# Reshaping a nanobody against a phycobilisome linker domain

An exposed valine on one of the target's helices offers a hydrophobic knob, which the starting nanobody cups between its framework and CDR3. The target is the PBS-linker domain of the 27.9 kDa phycoerythrin-associated rod linker from the *Microchaete diplosiphon* phycobilisome.

Target sequence: ASQTILELWPSSSLEEVQTIIRAVYKQVLGNPHVMESERLVTAESQLCDRSITVREFVRSVAKSDFYRNRYFQSCAPYRFVELNFLHLLGRAPQDQREVSEHIVRTVAEGYDAEIDSYIDSSEYEAAFGENVVPYYRGRSSEANSKQVGFNRIFALDRGPAQIDS

Starting nanobody: EVQLVESGGGLVKPGGSLRLSCAASGFTFSGALMAWFRQAPGKEREFVSAIDIDGITYYADSVKGRFTISRDNAKNSLYLQMNSLRAEDTAVYYCAAISLYASSSRLLYWGQGTLVTVSS

Predicted structure:
Amino acid sequence: ASQTILELWPSSSLEEVQTIIRAVYKQVLGNPHVMESERLVTAESQLCDRSITVREFVRSVAKSDFYRNRYFQSCAPYRFVELNFLHLLGRAPQDQREVSEHIVRTVAEGYDAEIDSYIDSSEYEAAFGENVVPYYRGRSSEANSKQVGFNRIFALDRGPAQIDS
Amino acid sequence: EVQLVESGGGLVKPGGSLRLSCAASGFTFSGALMAWFRQAPGKEREFVSAIDIDGITYYADSVKGRFTISRDNAKNSLYLQMNSLRAEDTAVYYCAAISLYASSSRLLYWGQGTLVTVSS
Repeated sequence: ASQTILELWPSSSLEEVQTIIRAVYKQVLGNPHVMESERLVTAESQLCDRSITVREFVRSVAKSDFYRNRYFQSCAPYRFVELNFLHLLGRAPQDQREVSEHIVRTVAEGYDAEIDSYIDSSEYEAAFGENVVPYYRGRSSEANSKQVGFNRIFALDRGPAQIDS
Repeated sequence: EVQLVESGGGLVKPGGSLRLSCAASGFTFSGALMAWFRQAPGKEREFVSAIDIDGITYYADSVKGRFTISRDNAKNSLYLQMNSLRAEDTAVYYCAAISLYASSSRLLYWGQGTLVTVSS
């Protein structure tokens, strides 16, 4: 593979699962050094047992009180949505329309619906599926916005799907 | 102090039209996403329509094609043109504001509401 993509397998060792857990916290909470009070011990155990997928673990982290307090309660609405895109889809919003749509979803349908809209999206499915840890894609996508080519598998189906759609 | 004052409600027959207005003060109107919500008796408040700072509009499915939201930033005013009104549109209509860039303990600021009754 052209990058280190973290994915949970049925055969993953405990050490590999712990690495996945740390990577999810780093990506979703935006902090490489997660505090003990921020850990979701029950969800971590479920992931270790494979009773939930990485996608469901990501959902649990994004719906946690710590995520809500840090990003929903403490940030301006624009910043909250911007961070949701970065944390959950690995990219910045592309324009005002994307931001406004998610703010409208938040007020019309609530916090949980806003979070679910990223994780249940076709974009999330295409990029990460059930067991790939989300990663930052915006920089690679941004660097190749006109001539996308950082990974022939992604780019060779003739550009990033979102940009060329 | 944020203030949102709705007006233009009233009694109208089915198939009729009505235009709601919302006068806003106490915040930077042009920097806010503006919305209309409604609450029918015995029901929860529901989203009707929104318009963002660039004029992009959003509508609940139940009103799409019949209602038109607009804003006038020079007058700090929000509008809802309601056409082809139905009995199920009977509700108290609320103006709401979200400041996109200011952190706040409240996501939405609300007006007092204006009653729309659609009846024969």

Every complex here is modelled, and every binding outcome is computed rather than measured. Numbering runs sequentially along each chain, without an antibody scheme. Each round mutates the parent sequence, meaning the best nanobody so far.

## Round 1: I98V

In CDR3, Ile98 rests against target Pro77, Ile103 and that exposed valine, Val107. Think of I98V as a slight upgrade to predicted binding, and it is carried forward.

Val98 keeps target Pro77 and Ile103 but releases Val107. The pose shifts: binder Ala102 reaches target Cys75, while binder Leu100 and Tyr101 let go of target Tyr78. A smaller side chain may help the loop settle.

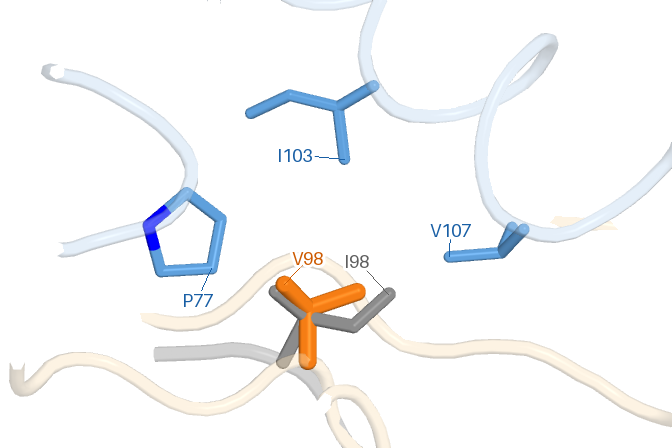
I98V beside target Pro77, Ile103 and Val107, with the old side chain gray (laid onto the new pose), the new one orange and the target blue. Throughout, dashed lines are the polar contacts of just the one model drawn; the text goes by what most predictions agree on, which may be fewer bonds.

## Round 2: I53T+L100V+Y101T+L107Q

Binder Ile53 touches target Gln96, Leu100 grazes target Ala76 and Phe154, Tyr101 meets target Pro160, and Leu107 nestles among target Phe72, Pro77 and Val107. Seemingly, this variant's predicted affinity is lower than that of the parent sequence, which stays.

The nanobody adopts a different pose, where Thr53 skims target Gln96 and the other new residues find no stable partner. Putting polar glutamine into a hydrophobic patch is a plausible cost, though no mutation is isolated.

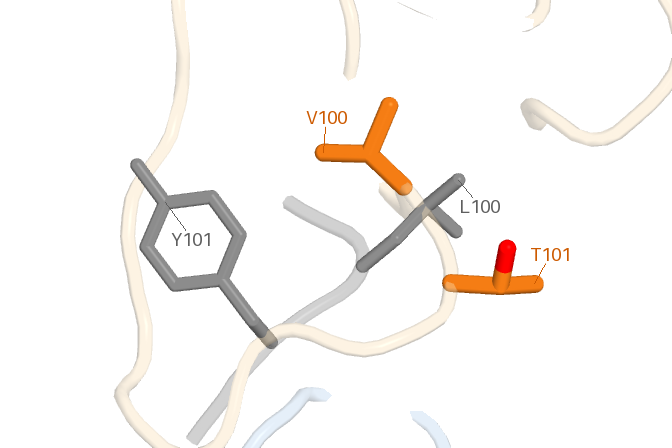
Y101T and L100V, with the old binder laid onto the new pose and no target residue near enough to draw.

## Round 3: D54E

In CDR2, Asp54 only brushes target Gln96. Under D54E, the interaction is expected to be essentially unaffected, so the parent sequence stands.

The longer glutamate leans on target Gln96. As the pose shifts, binder Ser99 gains target Pro77 and binder Ala102 loses target Cys75, perhaps an even trade.

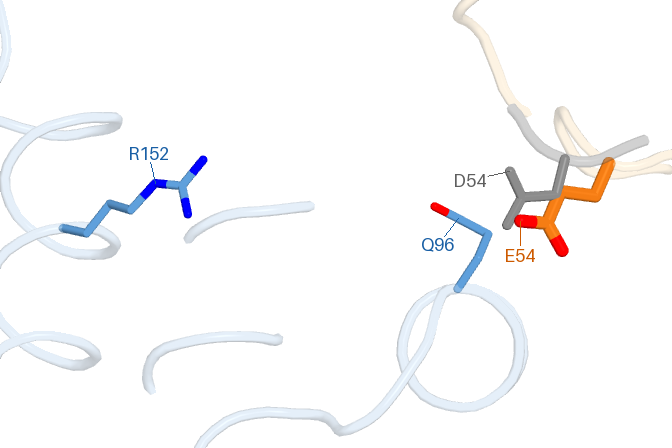
D54E with target Gln96 and Arg152.

## Round 4: S104H

Ser104 in CDR3 lies just within reach of target Gln73. With S104H applied, modelled binding is roughly maintained, and the mutation is not kept.

Histidine makes no lasting target contact, suggesting a peripheral position. The shifted pose adds hydrogen bonds to the target backbone at Tyr78 and Glu101 but sheds some packing elsewhere.

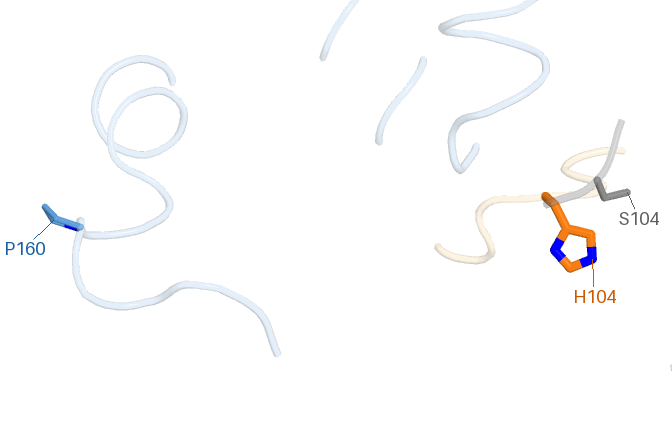
S104H with target Pro160.

## Round 5: D54Y

Binder Asp54, at the edge of target Gln96, now becomes aromatic. Think of D54Y as a slight downgrade to predicted binding, leaving the parent sequence in place.

Tyr54 lies against target Gln96 and hydrogen-bonds to target Asp157. The pose shifts and CDR3 regains target Tyr78, but binder Leu33, Ile53 and Val98 each lose packing. Accommodating the ring may cost more than its hydrogen bond repays.

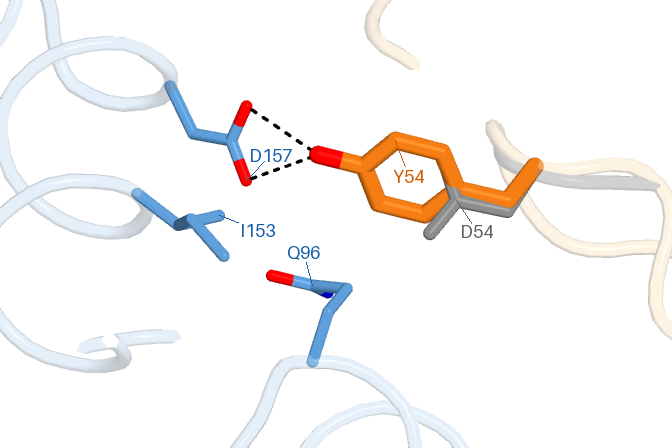
D54Y with target Gln96, Ile153 and Asp157, the old binder overlaid on the new pose.

## Round 6: A102V+S103V

In CDR3, Ala102 touches target Cys75, while Ser103 has no consistent partner. This variant's computed affinity seems slightly higher, and it becomes the parent sequence.

Val103 covers target Cys75 and Ala76, while Val102 grazes target Ala76 and Pro77. In the shifted pose, binder Leu100 regains its backbone hydrogen bond with target Tyr78 and meets target Ile103, and binder Tyr101 returns to target Tyr78. Valine probably suits this small, nonpolar target loop, but the two mutations share the credit.

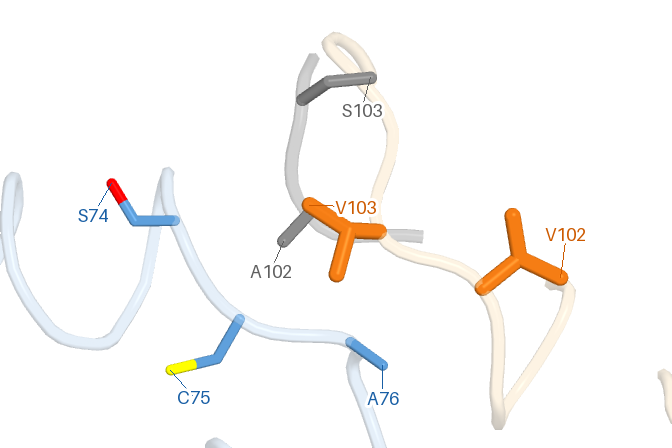
A102V+S103V with target Ser74, Cys75 and Ala76, the old binder overlaid on the new pose.

## Round 7: S99M+Y101I

Binder Ser99 skims target Pro77, and binder Tyr101 leans on target Tyr78. Under this pair, the interaction is predicted to be about the same, so neither is retained.

Met99 still only skims the proline, while Ile101 turns to target Ile153 and Asp157. Binder Leu100 slips off target Ile103, so contacts appear to be redistributed without net benefit.

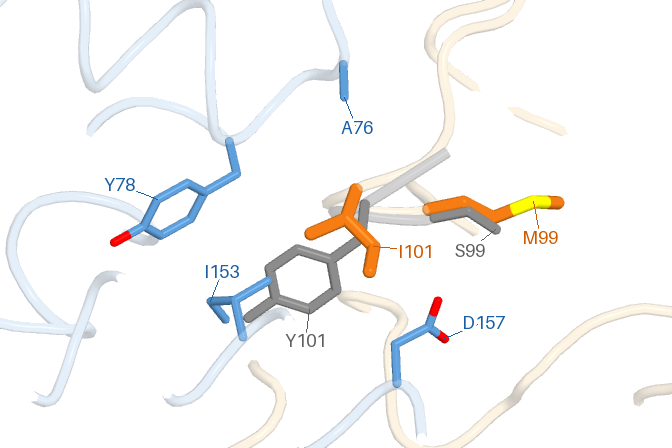
S99M+Y101I with target Ala76, Tyr78, Ile153 and Asp157, the old binder overlaid on the new pose.

## Round 8: V98I+L108Q

Binder Val98 sits against target Pro77 and Ile103, and binder Leu108 against target Val107. With V98I+L108Q applied, predicted binding is reduced, and the parent sequence stays.

Ile98 exchanges target Ile103 for Val107, which Gln108 also touches, and binder Leu107 loses target Phe72. Restored bulk at 98, a polar amide beside the hydrophobic knob, or both could be responsible.

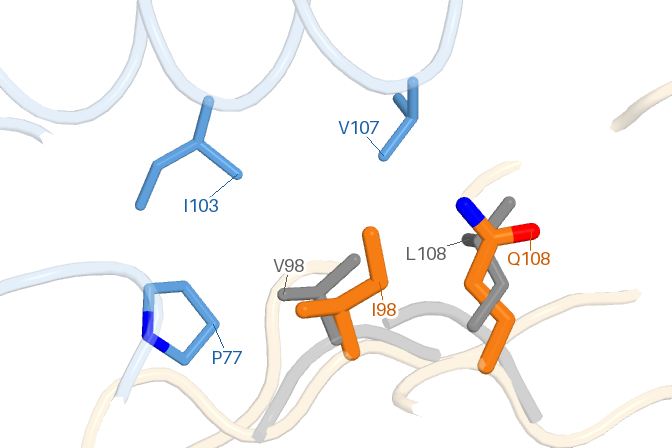
V98I+L108Q with target Pro77, Ile103 and Val107.

## Round 9: Y58F

Tyr58 in CDR2 lies across target Ser100, Glu101 and Val104. Think of Y58F as a neutral mutation for predicted binding, with the parent sequence unchanged.

Phenylalanine keeps the same partners, suggesting that the ring does the work and the hydroxyl is dispensable.

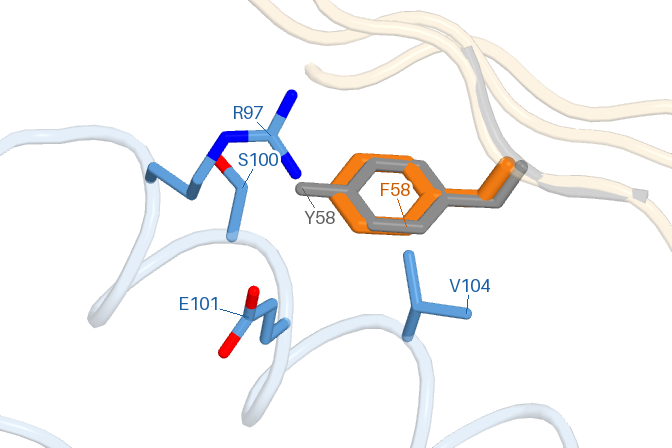
Y58F with target Arg97, Ser100, Glu101 and Val104.

## Round 10: D52Q+D54Y+V98M+V102F

Binder Asp52 hydrogen-bonds to target Ser100, and Asp54 touches target Gln96. In CDR3, Val98 meets target Pro77 and Ile103, and Val102 grazes target Ala76 and Pro77. Seemingly, this variant's modelled affinity is far lower than the parent sequence's, and it is dropped.

Gln52 keeps the hydrogen bond, and Tyr54 adds others to target Gln96, Asp157 and Gln162. Met98 trades target Ile103 for Val107, and Phe102 remains marginal. Binder Leu33 and Phe47 lose packing along the target helix, so the larger residues may collectively disturb the central fit.

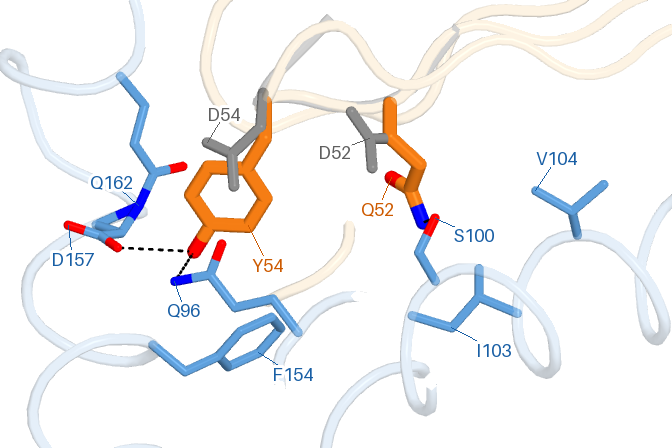
D52Q and D54Y among target residues including Gln96, Ser100, Asp157 and Gln162, the old binder overlaid on the new pose.

## Round 11: D54E+Y58F+R106N+L108A

Binder Asp54 touches target Gln96, Tyr58 spans target Ser100, Glu101 and Val104, Arg106 has no regular partner, and Leu108 meets target Val107. Under this combination, the interaction is predicted to be favoured, making it the parent sequence.

Glu54 and Ala108 keep their predecessors' partners, Phe58 releases target Val104, and Asn106 stays free. Framework Phe37 now reaches target Ala108, framework Trp110 reaches target Val107, and binder Val103 adds target Ser74. Alanine may make room for the framework. D54E and Y58F were each neutral alone, which hints at the CDR3 mutations or a joint effect.

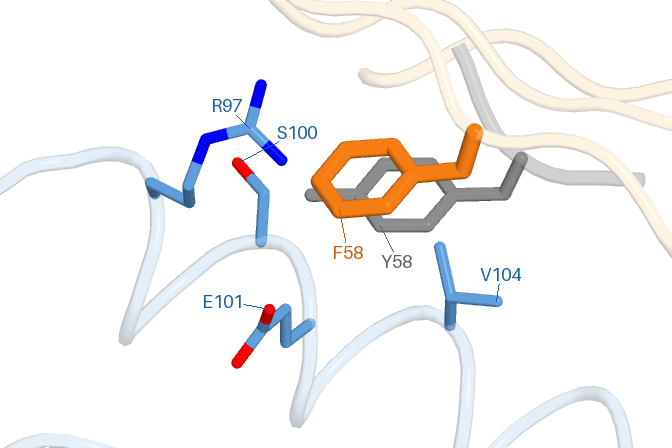
Y58F with target Arg97, Ser100, Glu101 and Val104.

## Round 12: S99L+V103I

Binder Ser99 brushes target Pro77, while binder Val103 covers target Ser74, Cys75 and Ala76. With S99L+V103I applied, computed binding is maintained, and the parent sequence is kept.

Both replacements make the same contacts as before, so their extra carbon apparently finds little more to bury.

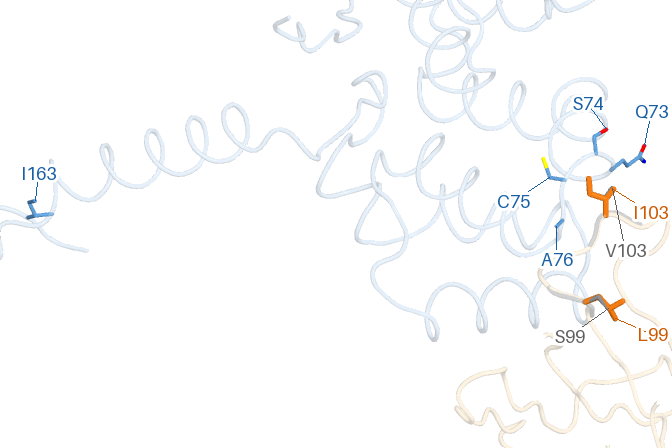
S99L+V103I with target Gln73, Ser74, Cys75, Ala76 and Ile163.

## Round 13: I56D

Ile56 in CDR2 rests on target Arg97. Think of I56D as neutral for predicted binding, and it is not carried forward.

Despite its complementary charge, Asp56 hardly reaches the arginine. The backbone of binder Thr57 hydrogen-bonds to it instead, perhaps offsetting lost packing here and between binder Leu33 and target Ile103.

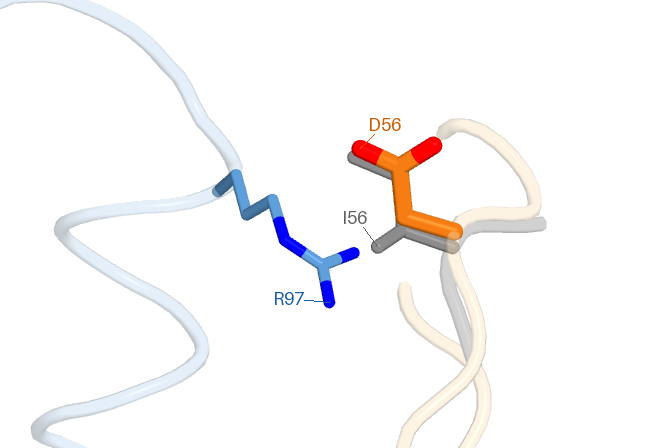
I56D with target Arg97.

## Round 14: L33Y+S99M+L100M+A108W

Leu33 in CDR1 covers target Ser100, Ile103 and Val104. In CDR3, Ser99 skims target Pro77, Leu100 engages target Tyr78 and Ile103, and Ala108 touches target Val107. This variant's predicted affinity appears far lower, so the parent sequence stands.

Tyr33 hydrogen-bonds to target Gln96 and Ser100 but leaves Val104. The methionines preserve their positions' contacts. Trp108 still touches target Val107, yet the framework contacts gained in round 11 vanish. Crowding is plausible, though no single mutation can be blamed.

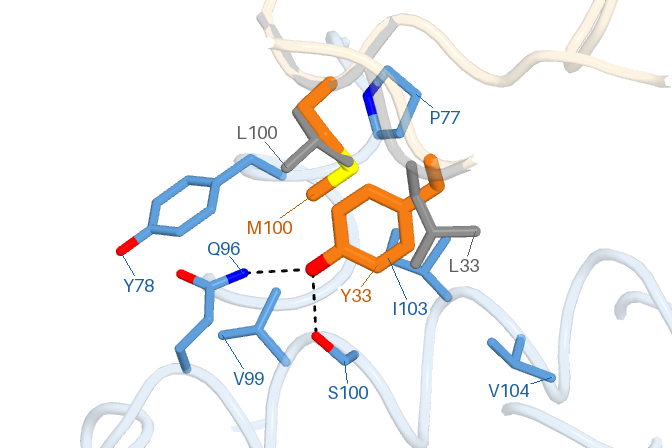
L33Y and L100M among target residues including Tyr78, Gln96, Ser100, Ile103 and Val104.

## Round 15: D52M+I56W

Binder Asp52 hydrogen-bonds to target Ser100, and binder Ile56 lies against target Arg97. Under D52M+I56W, the interaction is expected to be strongly disfavoured, and both are discarded.

The new residues touch the same partners, but methionine loses the hydrogen bond, and binder Ile53 and Glu54 come away from target Gln96. The missing bond, tryptophan's bulk, or both may unseat CDR2.

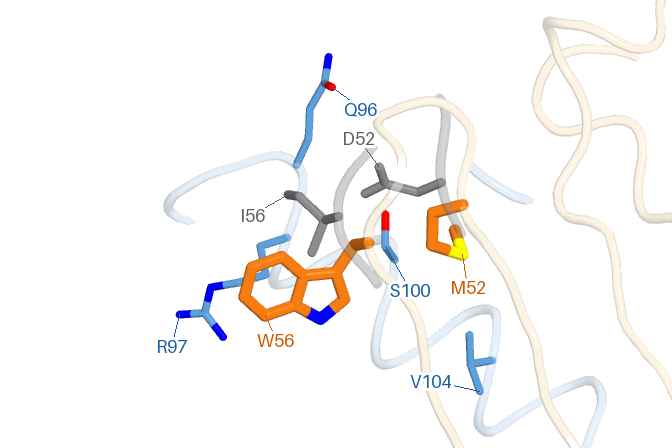
D52M+I56W with target Gln96, Arg97, Ser100 and Val104.

## What the predictions favour

The best design comes from round 11. It carries D54E+Y58F+I98V+A102V+S103V+R106N+L108A and is predicted to bind far better than the start, with a confidently modelled interface.

Final nanobody: EVQLVESGGGLVKPGGSLRLSCAASGFTFSGALMAWFRQAPGKEREFVSAIDIEGITFYADSVKGRFTISRDNAKNSLYLQMNSLRAEDTAVYYCAAVSLYVVSSNLAYWGQGTLVTVSS

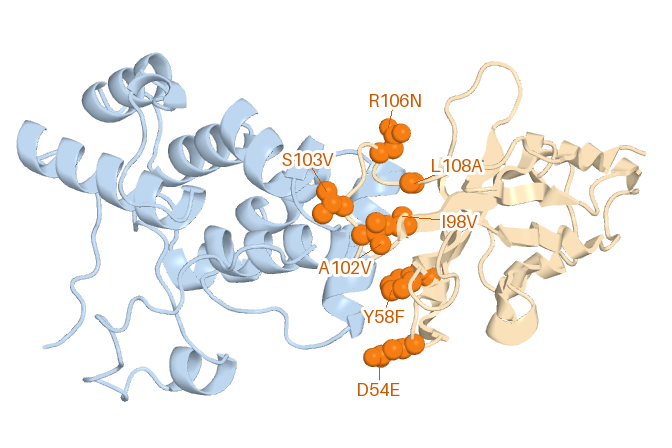
The final complex, with the target pale blue, the binder pale orange and side chains that differ from the start as orange spheres.

The predictions favour close hydrophobic cover over target Pro77, Ile103, Val104 and Val107, supplied by binder Leu33, Val98 and Leu107 and by framework Phe37, Phe47 and Trp110. They also lean toward compact residues at binder 98 and 108. Valine or isoleucine at binder 103 suits the target's Cys75 loop, while binder Leu100 pairs backbones with target Tyr78. In CDR2, the favoured arrangement has a small hydrogen-bond acceptor at 52 facing target Ser100, an acidic residue at 54 and an aromatic ring at 58.

The predictions discourage combinations that put polar glutamine at binder 107 or 108, or that add bulk at binder 33, 52, 98 or 108, although these warnings come from grouped mutations. Extra hydrogen bonds did not rescue designs that lost packing along the target helix.